Designing a nanobody against hypoxanthine phosphoribosyltransferase

A protein surface that mixes oily side chains with charged and polar ones poses a problem of balance. Covering hydrocarbon releases water favorably, but covering a polar group takes away hydrogen bonds that the binder has to replace. Our target, a hypoxanthine phosphoribosyltransferase from the Terrabacteria group (possibly a single domain of it), presents such a surface.

Target sequence: MSKIDETPFQHPSEKEFARLLDFYGIPWEYEPHTFPLEYNEDGTLRAAFSPDFYLPEQDLYVELTTQSPRLNHLKNKKIRRLKELYPHINIKLLNRRDLRSLAIKYDFPDPTDTNTQKGHPRDHP

Starting nanobody: QLQLVESGGGLVQAGGSMRLSCAASRNIFFFSMGWHRQAPGKQRELVAKIEIHDTDYADSVKGRFTISRDNTKNTVYLQMNSLKVEDTAVYYCAATNGSGKPSYWGQGTQVTVSS

A model of the two together, with the target as the first chain:
Amino acid sequence: MSKIDETPFQHPSEKEFARLLDFYGIPWEYEPHTFPLEYNEDGTLRAAFSPDFYLPEQDLYVELTTQSPRLNHLKNKKIRRLKELYPHINIKLLNRRDLRSLAIKYDFPDPTDTNTQKGHPRDHP
Amino acid sequence: QLQLVESGGGLVQAGGSMRLSCAASRNIFFFSMGWHRQAPGKQRELVAKIEIHDTDYADSVKGRFTISRDNTKNTVYLQMNSLKVEDTAVYYCAATNGSGKPSYWGQGTQVTVSS
């Protein structure tokens, strides 16, 4: 079984992104780390953030931000806090436009489209 | 560690064209890539920047310069057309992992535009 088949992706766009990474030969790990952001007064964890992907060769976390601007506002607050607490962490956000552009450019199904079963199959070389 | 090496600079007459290349030691797909330049006695300035497909240019080069990338070759290009004497500078390739200032720089390549 392939790594993609064994990975418990939460959204179809994450699976399609992993396929793009495999096409480019870019190693990836799915949600390998959770970063504490905030603790309650009793010391228990109150808030945390788990980026969608880690790319070890790039030392880079990637977060897919395909939701509405309102919902992305809450995520952006967490990412701002992450950067304050962990200034050594590199993270890149890919929005819906970024993912759509990548899928079109490389003839992959659009990971932001809920109806992508019609994607053009192509033989790999 | 990302290493960046510029090439393609040299001497060119005003009105001419030149293409700079920036070869990267690792895949650049998820880096913000850019070209900066520093003329003698001036501060280094951003010339062009490319995200995944969005580009941005300094006003002084807009319409004359084009930044592009080839992620399969890990290379970024700067096509410079209609060159002017004021484009004379050392040109640097730069890369950013995240949303901040560039974390990686090349050593630079000299571009000299003669009248």

All structures and binding outcomes here are computational estimates, and none has been measured. Residues are numbered sequentially along each chain, not by an antibody scheme, and CDR1 to CDR3 are the nanobody's binding loops. Each candidate is compared with the baseline, the best design so far. The first baseline is the starting nanobody, which has no reliable predicted placement on the target.

1. F30E, in CDR1, comes out behind in the prediction. The mutation exchanges an oily aromatic ring for a negative charge, which is costly to take out of water. Neither design is placed reliably, however, so there are no contacts to explain the result.

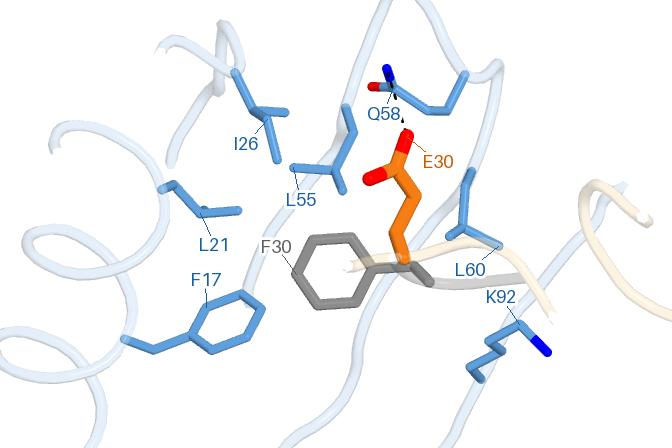
F30E, with the old side chain in gray, the new one in orange, and target residues including Phe17, Leu21 and Leu60 in blue. In every panel, a dashed line is a polar contact in that particular model; the text goes by what most predictions agree on, which may be fewer bonds.

2. F30W and S32D, both in CDR1, are together expected to hurt. One enlarges an aromatic ring and the other replaces a small hydroxyl side chain with an acid. The pose remains uncertain, and their effects cannot be separated.

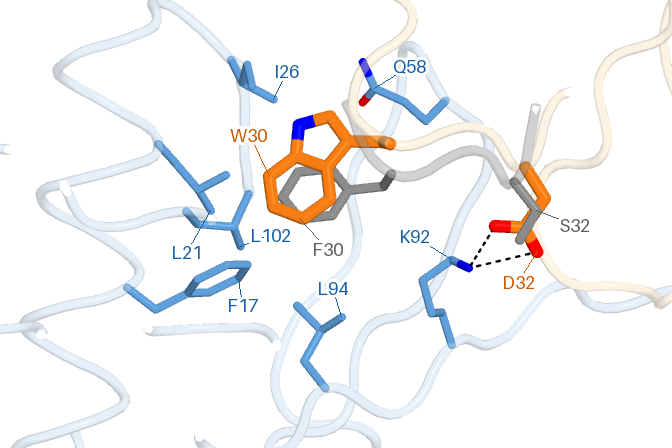
F30W and S32D, shown with target residues including Phe17, Ile26 and Lys92.

3. Pairing F30A in CDR1 with G98I in CDR3 puts the candidate behind in the prediction. A ring shrinks to a methyl group, while a flexible glycine becomes a bulky, branched residue. With no dependable pose, the cause stays open. The starting nanobody is still the baseline.

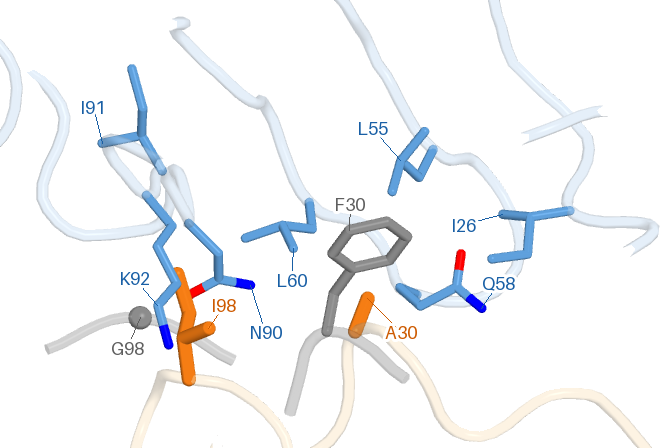
F30A and G98I, shown with target residues including Ile26, Leu60 and Asn90.

4. N97S, in CDR3, comes out ahead in the prediction. The nanobody now takes a well-defined pose, in which its Ser97 hydrogen-bonds to the backbone of target Gln58. Serine is shorter than asparagine and may let the loop approach closely while still offering a polar partner. N97S joins the baseline.

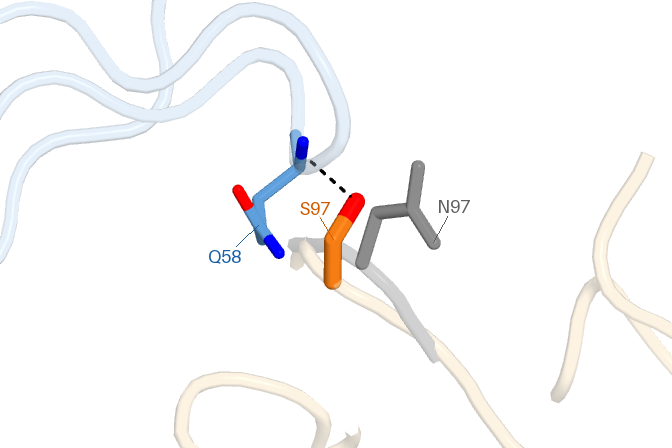
N97S, shown with target Gln58.

5. H53Q in CDR2, combined with S97Y in CDR3, is expected to hurt. In the baseline, binder His53 rests against target Asp98 and hydrogen-bonds to it, and binder Ser97 bonds to the backbone of target Gln58. The candidate can no longer be placed with confidence. Glutamine may miss the geometry of histidine, or tyrosine may be too large for so close an approach.

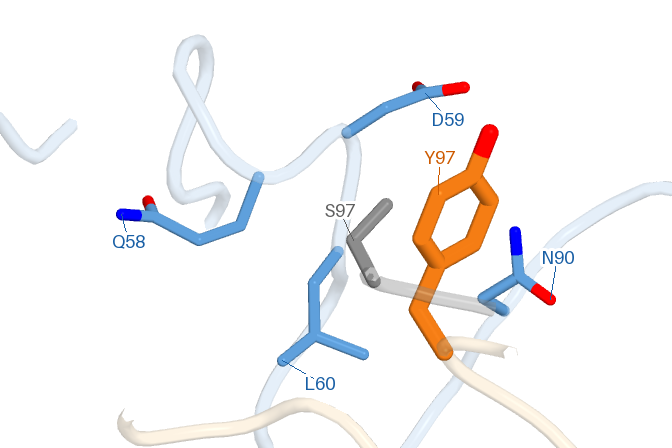
S97Y, shown with target Gln58, Asp59, Leu60 and Asn90.

6. With N27V and F30V in CDR1, the candidate comes out behind in the prediction. Before mutation, binder Asn27 hydrogen-bonds to the backbone of target Tyr24 and touches target Ile26. Binder Phe30 sits in a hydrophobic pocket formed by target Phe17, Leu21, Ile26, Leu55 and Leu60. Afterward the pose is uncertain. A valine side chain can neither make that hydrogen bond nor reach as far as the ring, so either loss could be responsible.

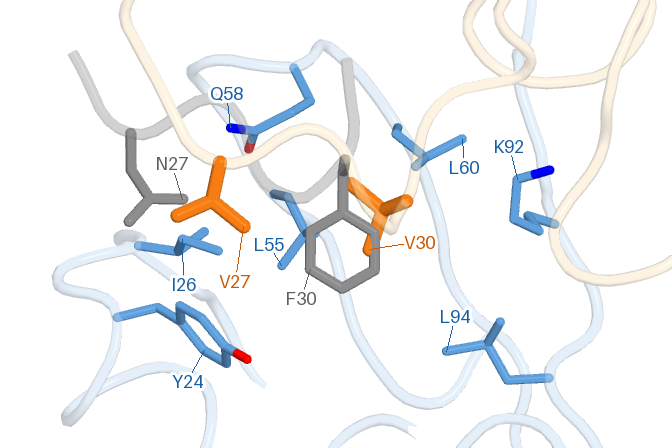
N27V and F30V, shown with target residues including Tyr24, Ile26 and Leu60.

7. F29Y in CDR1 and G98A in CDR3 together come out far ahead in the prediction. Binder Phe29 lies against target Leu20, Leu102 and Tyr106, of which Tyr29 keeps only Leu102. Binder Gly98 merely grazes target Asn90, whereas Ala98 settles against target Leu60 and Asn90 and forms a backbone-to-backbone hydrogen bond with target Gln58. The pose also shifts: binder Phe30 reaches target Gln58 and Leu102, binder Asn27 gains packing against target Tyr24 as binder Thr72 loses it, and binder Ser97 gives up its hydrogen bond. Alanine plausibly steadies the loop and fills a small gap, but neither mutation is tested alone. Both are carried forward.

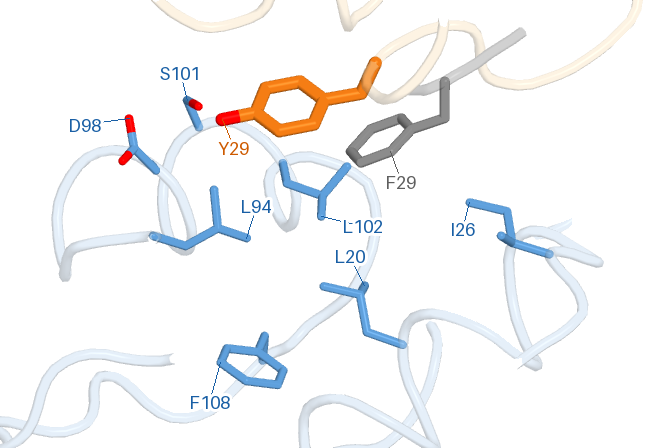
F29Y, shown with target residues including Leu20, Asp98, Ser101 and Leu102.

8. F30Y in CDR1 plus S97L in CDR3 is expected to hurt severely. In the baseline, the pocket around binder Phe30 extends to target Val62, Leu94 and Leu102, and binder Ser97 leans on target Gln58. The candidate has no trustworthy pose. Tyrosine may push a hydroxyl into oily surroundings, and leucine may crowd target Gln58, but the blame cannot be divided.

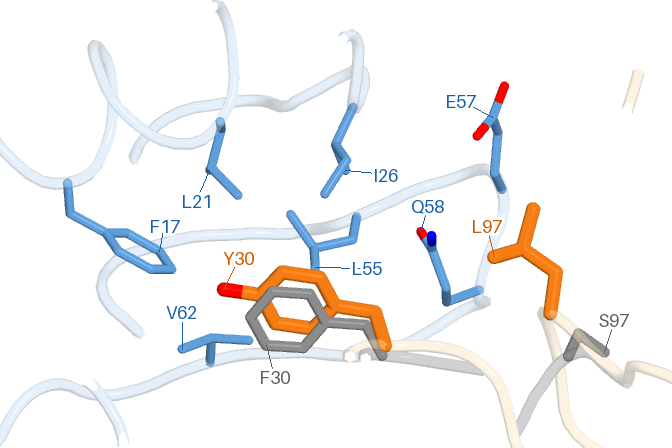
F30Y and S97L, shown with target residues including Phe17, Leu21, Gln58 and Val62.

9. Y29M in CDR1 and E51S in CDR2 leave the candidate behind in the prediction. Binder Met29 keeps the tyrosine's contact with target Leu102 and adds target Tyr24. Binder Glu51 forms a salt bridge with target Lys92, while Ser51 finds no lasting partner. As the pose moves, binder Arg26 loses its salt bridge to target Glu57, binder Phe30 leaves target Ile26, and binder Asn27 trades packing against target Tyr24 for a backbone hydrogen bond to target Gln58. The lost charge pairs are a plausible cause, although the methionine may contribute.

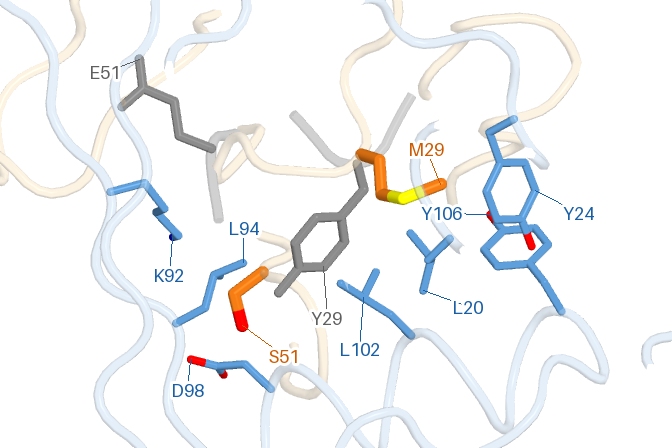
Y29M and E51S, shown with target residues including Tyr24, Lys92 and Leu102.

10. P102K, in CDR3, is expected to help. Neither the proline nor the lysine makes a persistent contact with the target, so contacts do not explain the gain. Removing proline's backbone constraint or adding a positive charge might act indirectly. The baseline takes on P102K.

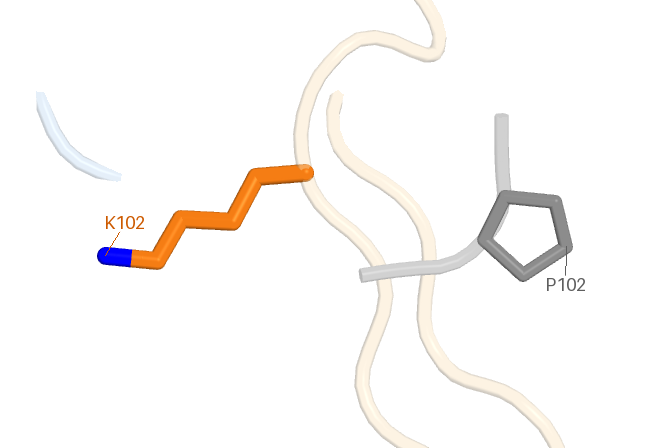
P102K, with no target residue near enough to be drawn.

11. R26L and F31S, both in CDR1, come out far behind in the prediction. The baseline pairs binder Arg26 with target Glu57 in a salt bridge and lays binder Phe31 against target Gln58. Without that charge and that ring, the nanobody's placement becomes uncertain. Either residue, or both, may help hold the loop in position.

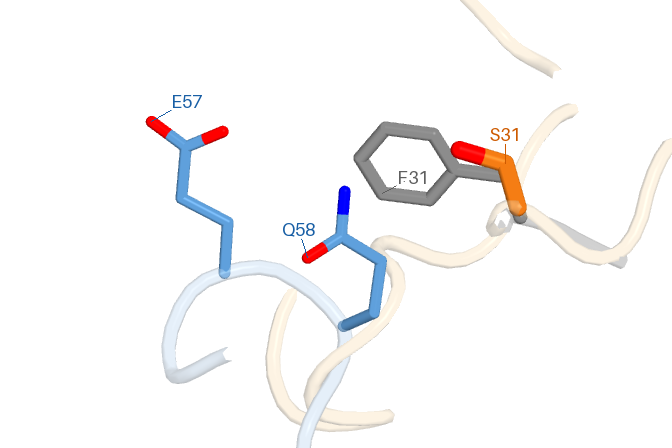
F31S, shown with target Glu57 and Gln58.

12. M33V in CDR1 and T96S in CDR3 put the candidate ahead in the prediction. Neither position engages the target steadily before or after, and elsewhere binder Ser99 stops packing against target Asp59. These contacts offer no explanation, though the smaller side chains might let the loops settle differently. Both mutations enter the baseline.

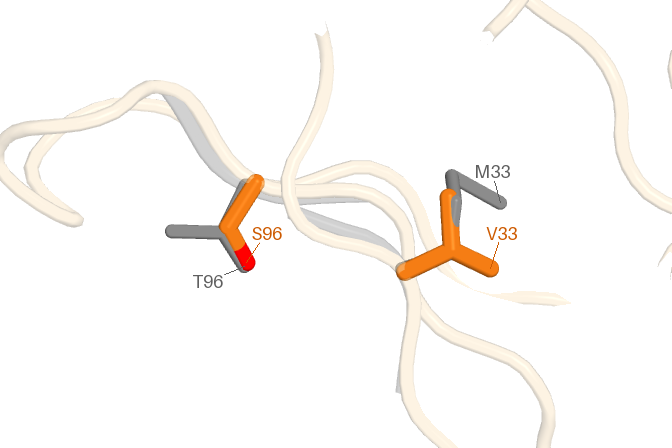
M33V and T96S, with no target residue close enough to appear.

13. S97T with K102L, both in CDR3, is expected to hurt. Binder Thr97 touches target Gln58 as serine does. The lysine's faint contact with target Glu57 disappears with leucine, and binder Phe31 also loses touch with that glutamate. Threonine's extra methyl group may nudge the loop, or a positive charge near the acid may be useful.

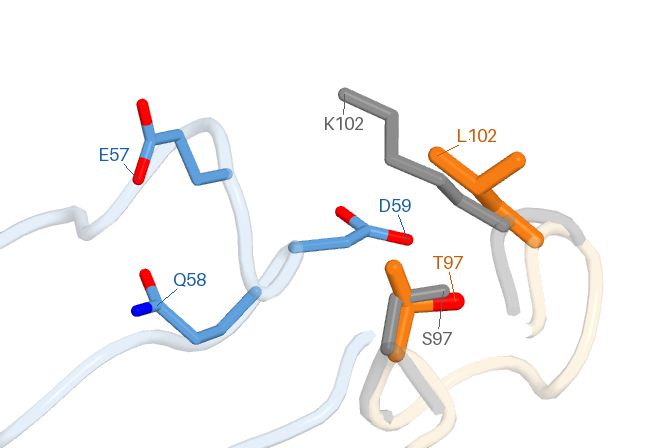
S97T and K102L, shown with target Glu57, Gln58 and Asp59.

14. Y29L, in CDR1, comes out behind in the prediction. Leucine retains the contact with target Leu102 and adds target Tyr24. However, binder Phe30 loses target Val62 and Leu102, and binder Ile52 exchanges target Lys92 for target Leu102. This suggests that tyrosine helps seat its neighbor in the pocket, and that a contact gained locally can be outweighed by changes nearby.

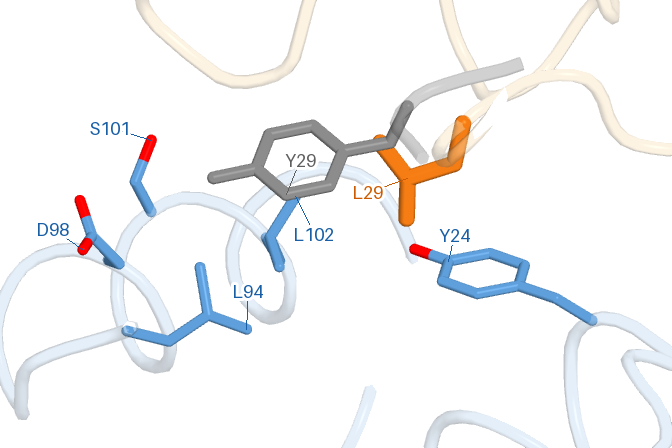
Y29L, shown with target residues including Tyr24, Leu94 and Leu102.

15. F31S in CDR1 and K102H in CDR3 are together expected to hurt greatly. Binder Phe31 covers target Glu57 and Gln58, while Ser31 only brushes Gln58. Binder His102, like the lysine, is just within reach of target Glu57. Elsewhere, binder Ala98 loses target Leu60 and binder Ser99 regains packing against target Asp59. The missing ring is the more obvious structural change, but its effect is not isolated.

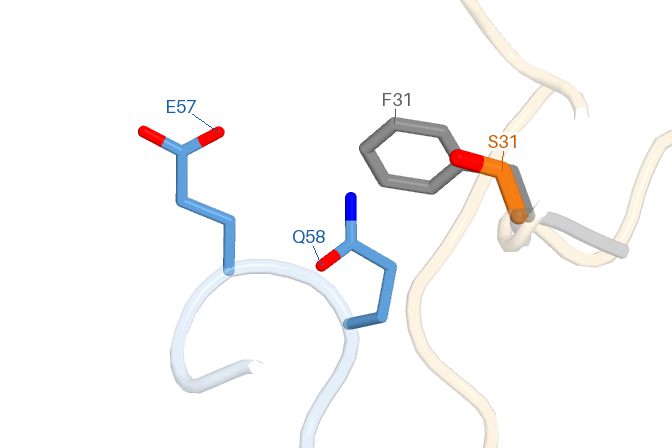
F31S, shown with Glu57 and Gln58 of the target.

16. I28V, in CDR1, comes out about level in the prediction. Neither side chain has a steady partner on the target, which fits the small consequence of trimming one carbon. The baseline keeps its isoleucine.

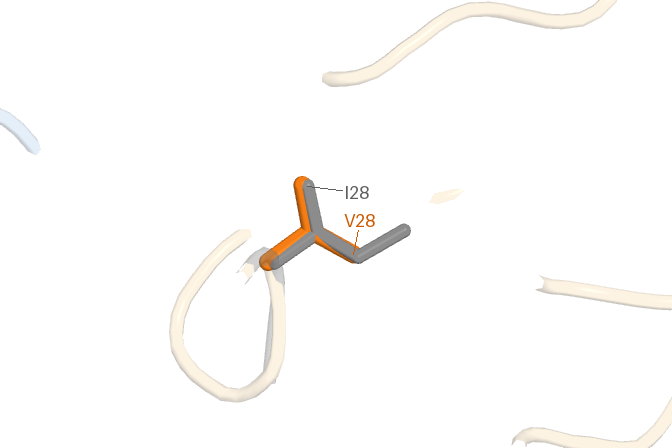
I28V, with no target residue near enough to be shown.

17. F30W, in CDR1, falls far behind in the prediction. Binder Phe30 is surrounded by target Phe17, Leu21, Ile26, Leu55, Gln58, Leu60, Val62, Leu94 and Leu102, and with tryptophan no reliable pose remains. Here the loss belongs to a single mutation. Since tryptophan is also aromatic and largely hydrophobic, its size and shape are the likely problem.

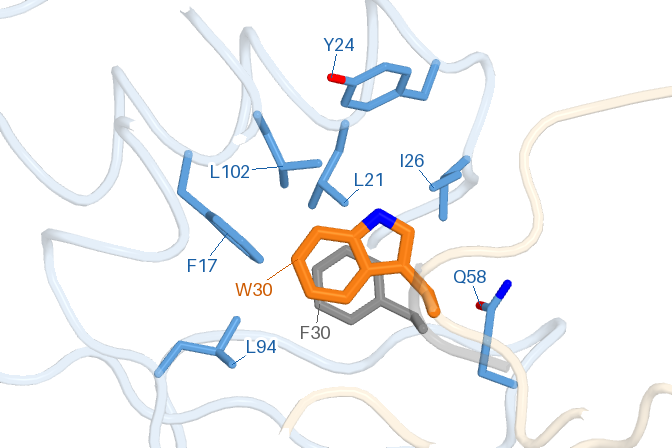
F30W, shown with target residues including Phe17, Leu21, Leu94 and Leu102.

The best design overall is candidate 12, which carries F29Y, M33V, T96S, N97S, G98A and P102K. It comes out far ahead of the starting nanobody in the prediction, with a confidently modelled interface.

Final nanobody: QLQLVESGGGLVQAGGSMRLSCAASRNIYFFSVGWHRQAPGKQRELVAKIEIHDTDYADSVKGRFTISRDNTKNTVYLQMNSLKVEDTAVYYCAASSASGKKSYWGQGTQVTVSS

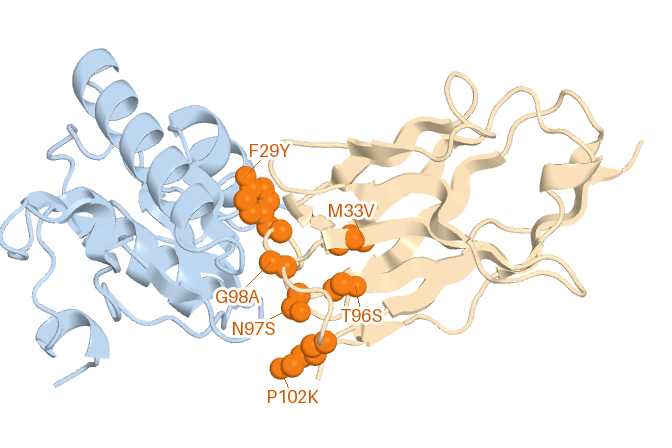
The whole final complex, with the target in pale blue, the binder in pale orange, and side chains that differ from the start as orange spheres.

For this target, the predictions favor a phenylalanine at binder position 30, seated in the hydrophobic pocket. Glutamate and tryptophan each fall behind as single mutations, and alanine, valine and tyrosine do so in combination with other changes. Aromatic neighbors appear to support the ring, with binder Tyr29 against target Leu102 and binder Phe31 over target Glu57 and Gln58.

Around the pocket, the favored designs keep matched polar partners. Binder Arg26 pairs with target Glu57, binder Glu51 and Asp54 with target Lys92, and binder His53 with target Asp98. In CDR3 the predictions favor small residues, Ser97, Ala98 and Ser99, lying close along target Gln58 to Leu60. They also favor binder Lys102, and binder Val33 together with Ser96, for reasons the contacts leave unclear.

The predictions argue against resizing or adding polarity to binder position 30, and against aliphatic replacements at 29. On the less certain evidence of paired mutations, they also discourage adding bulk at 97, removing the ring at 31, and breaking the salt bridges around the pocket.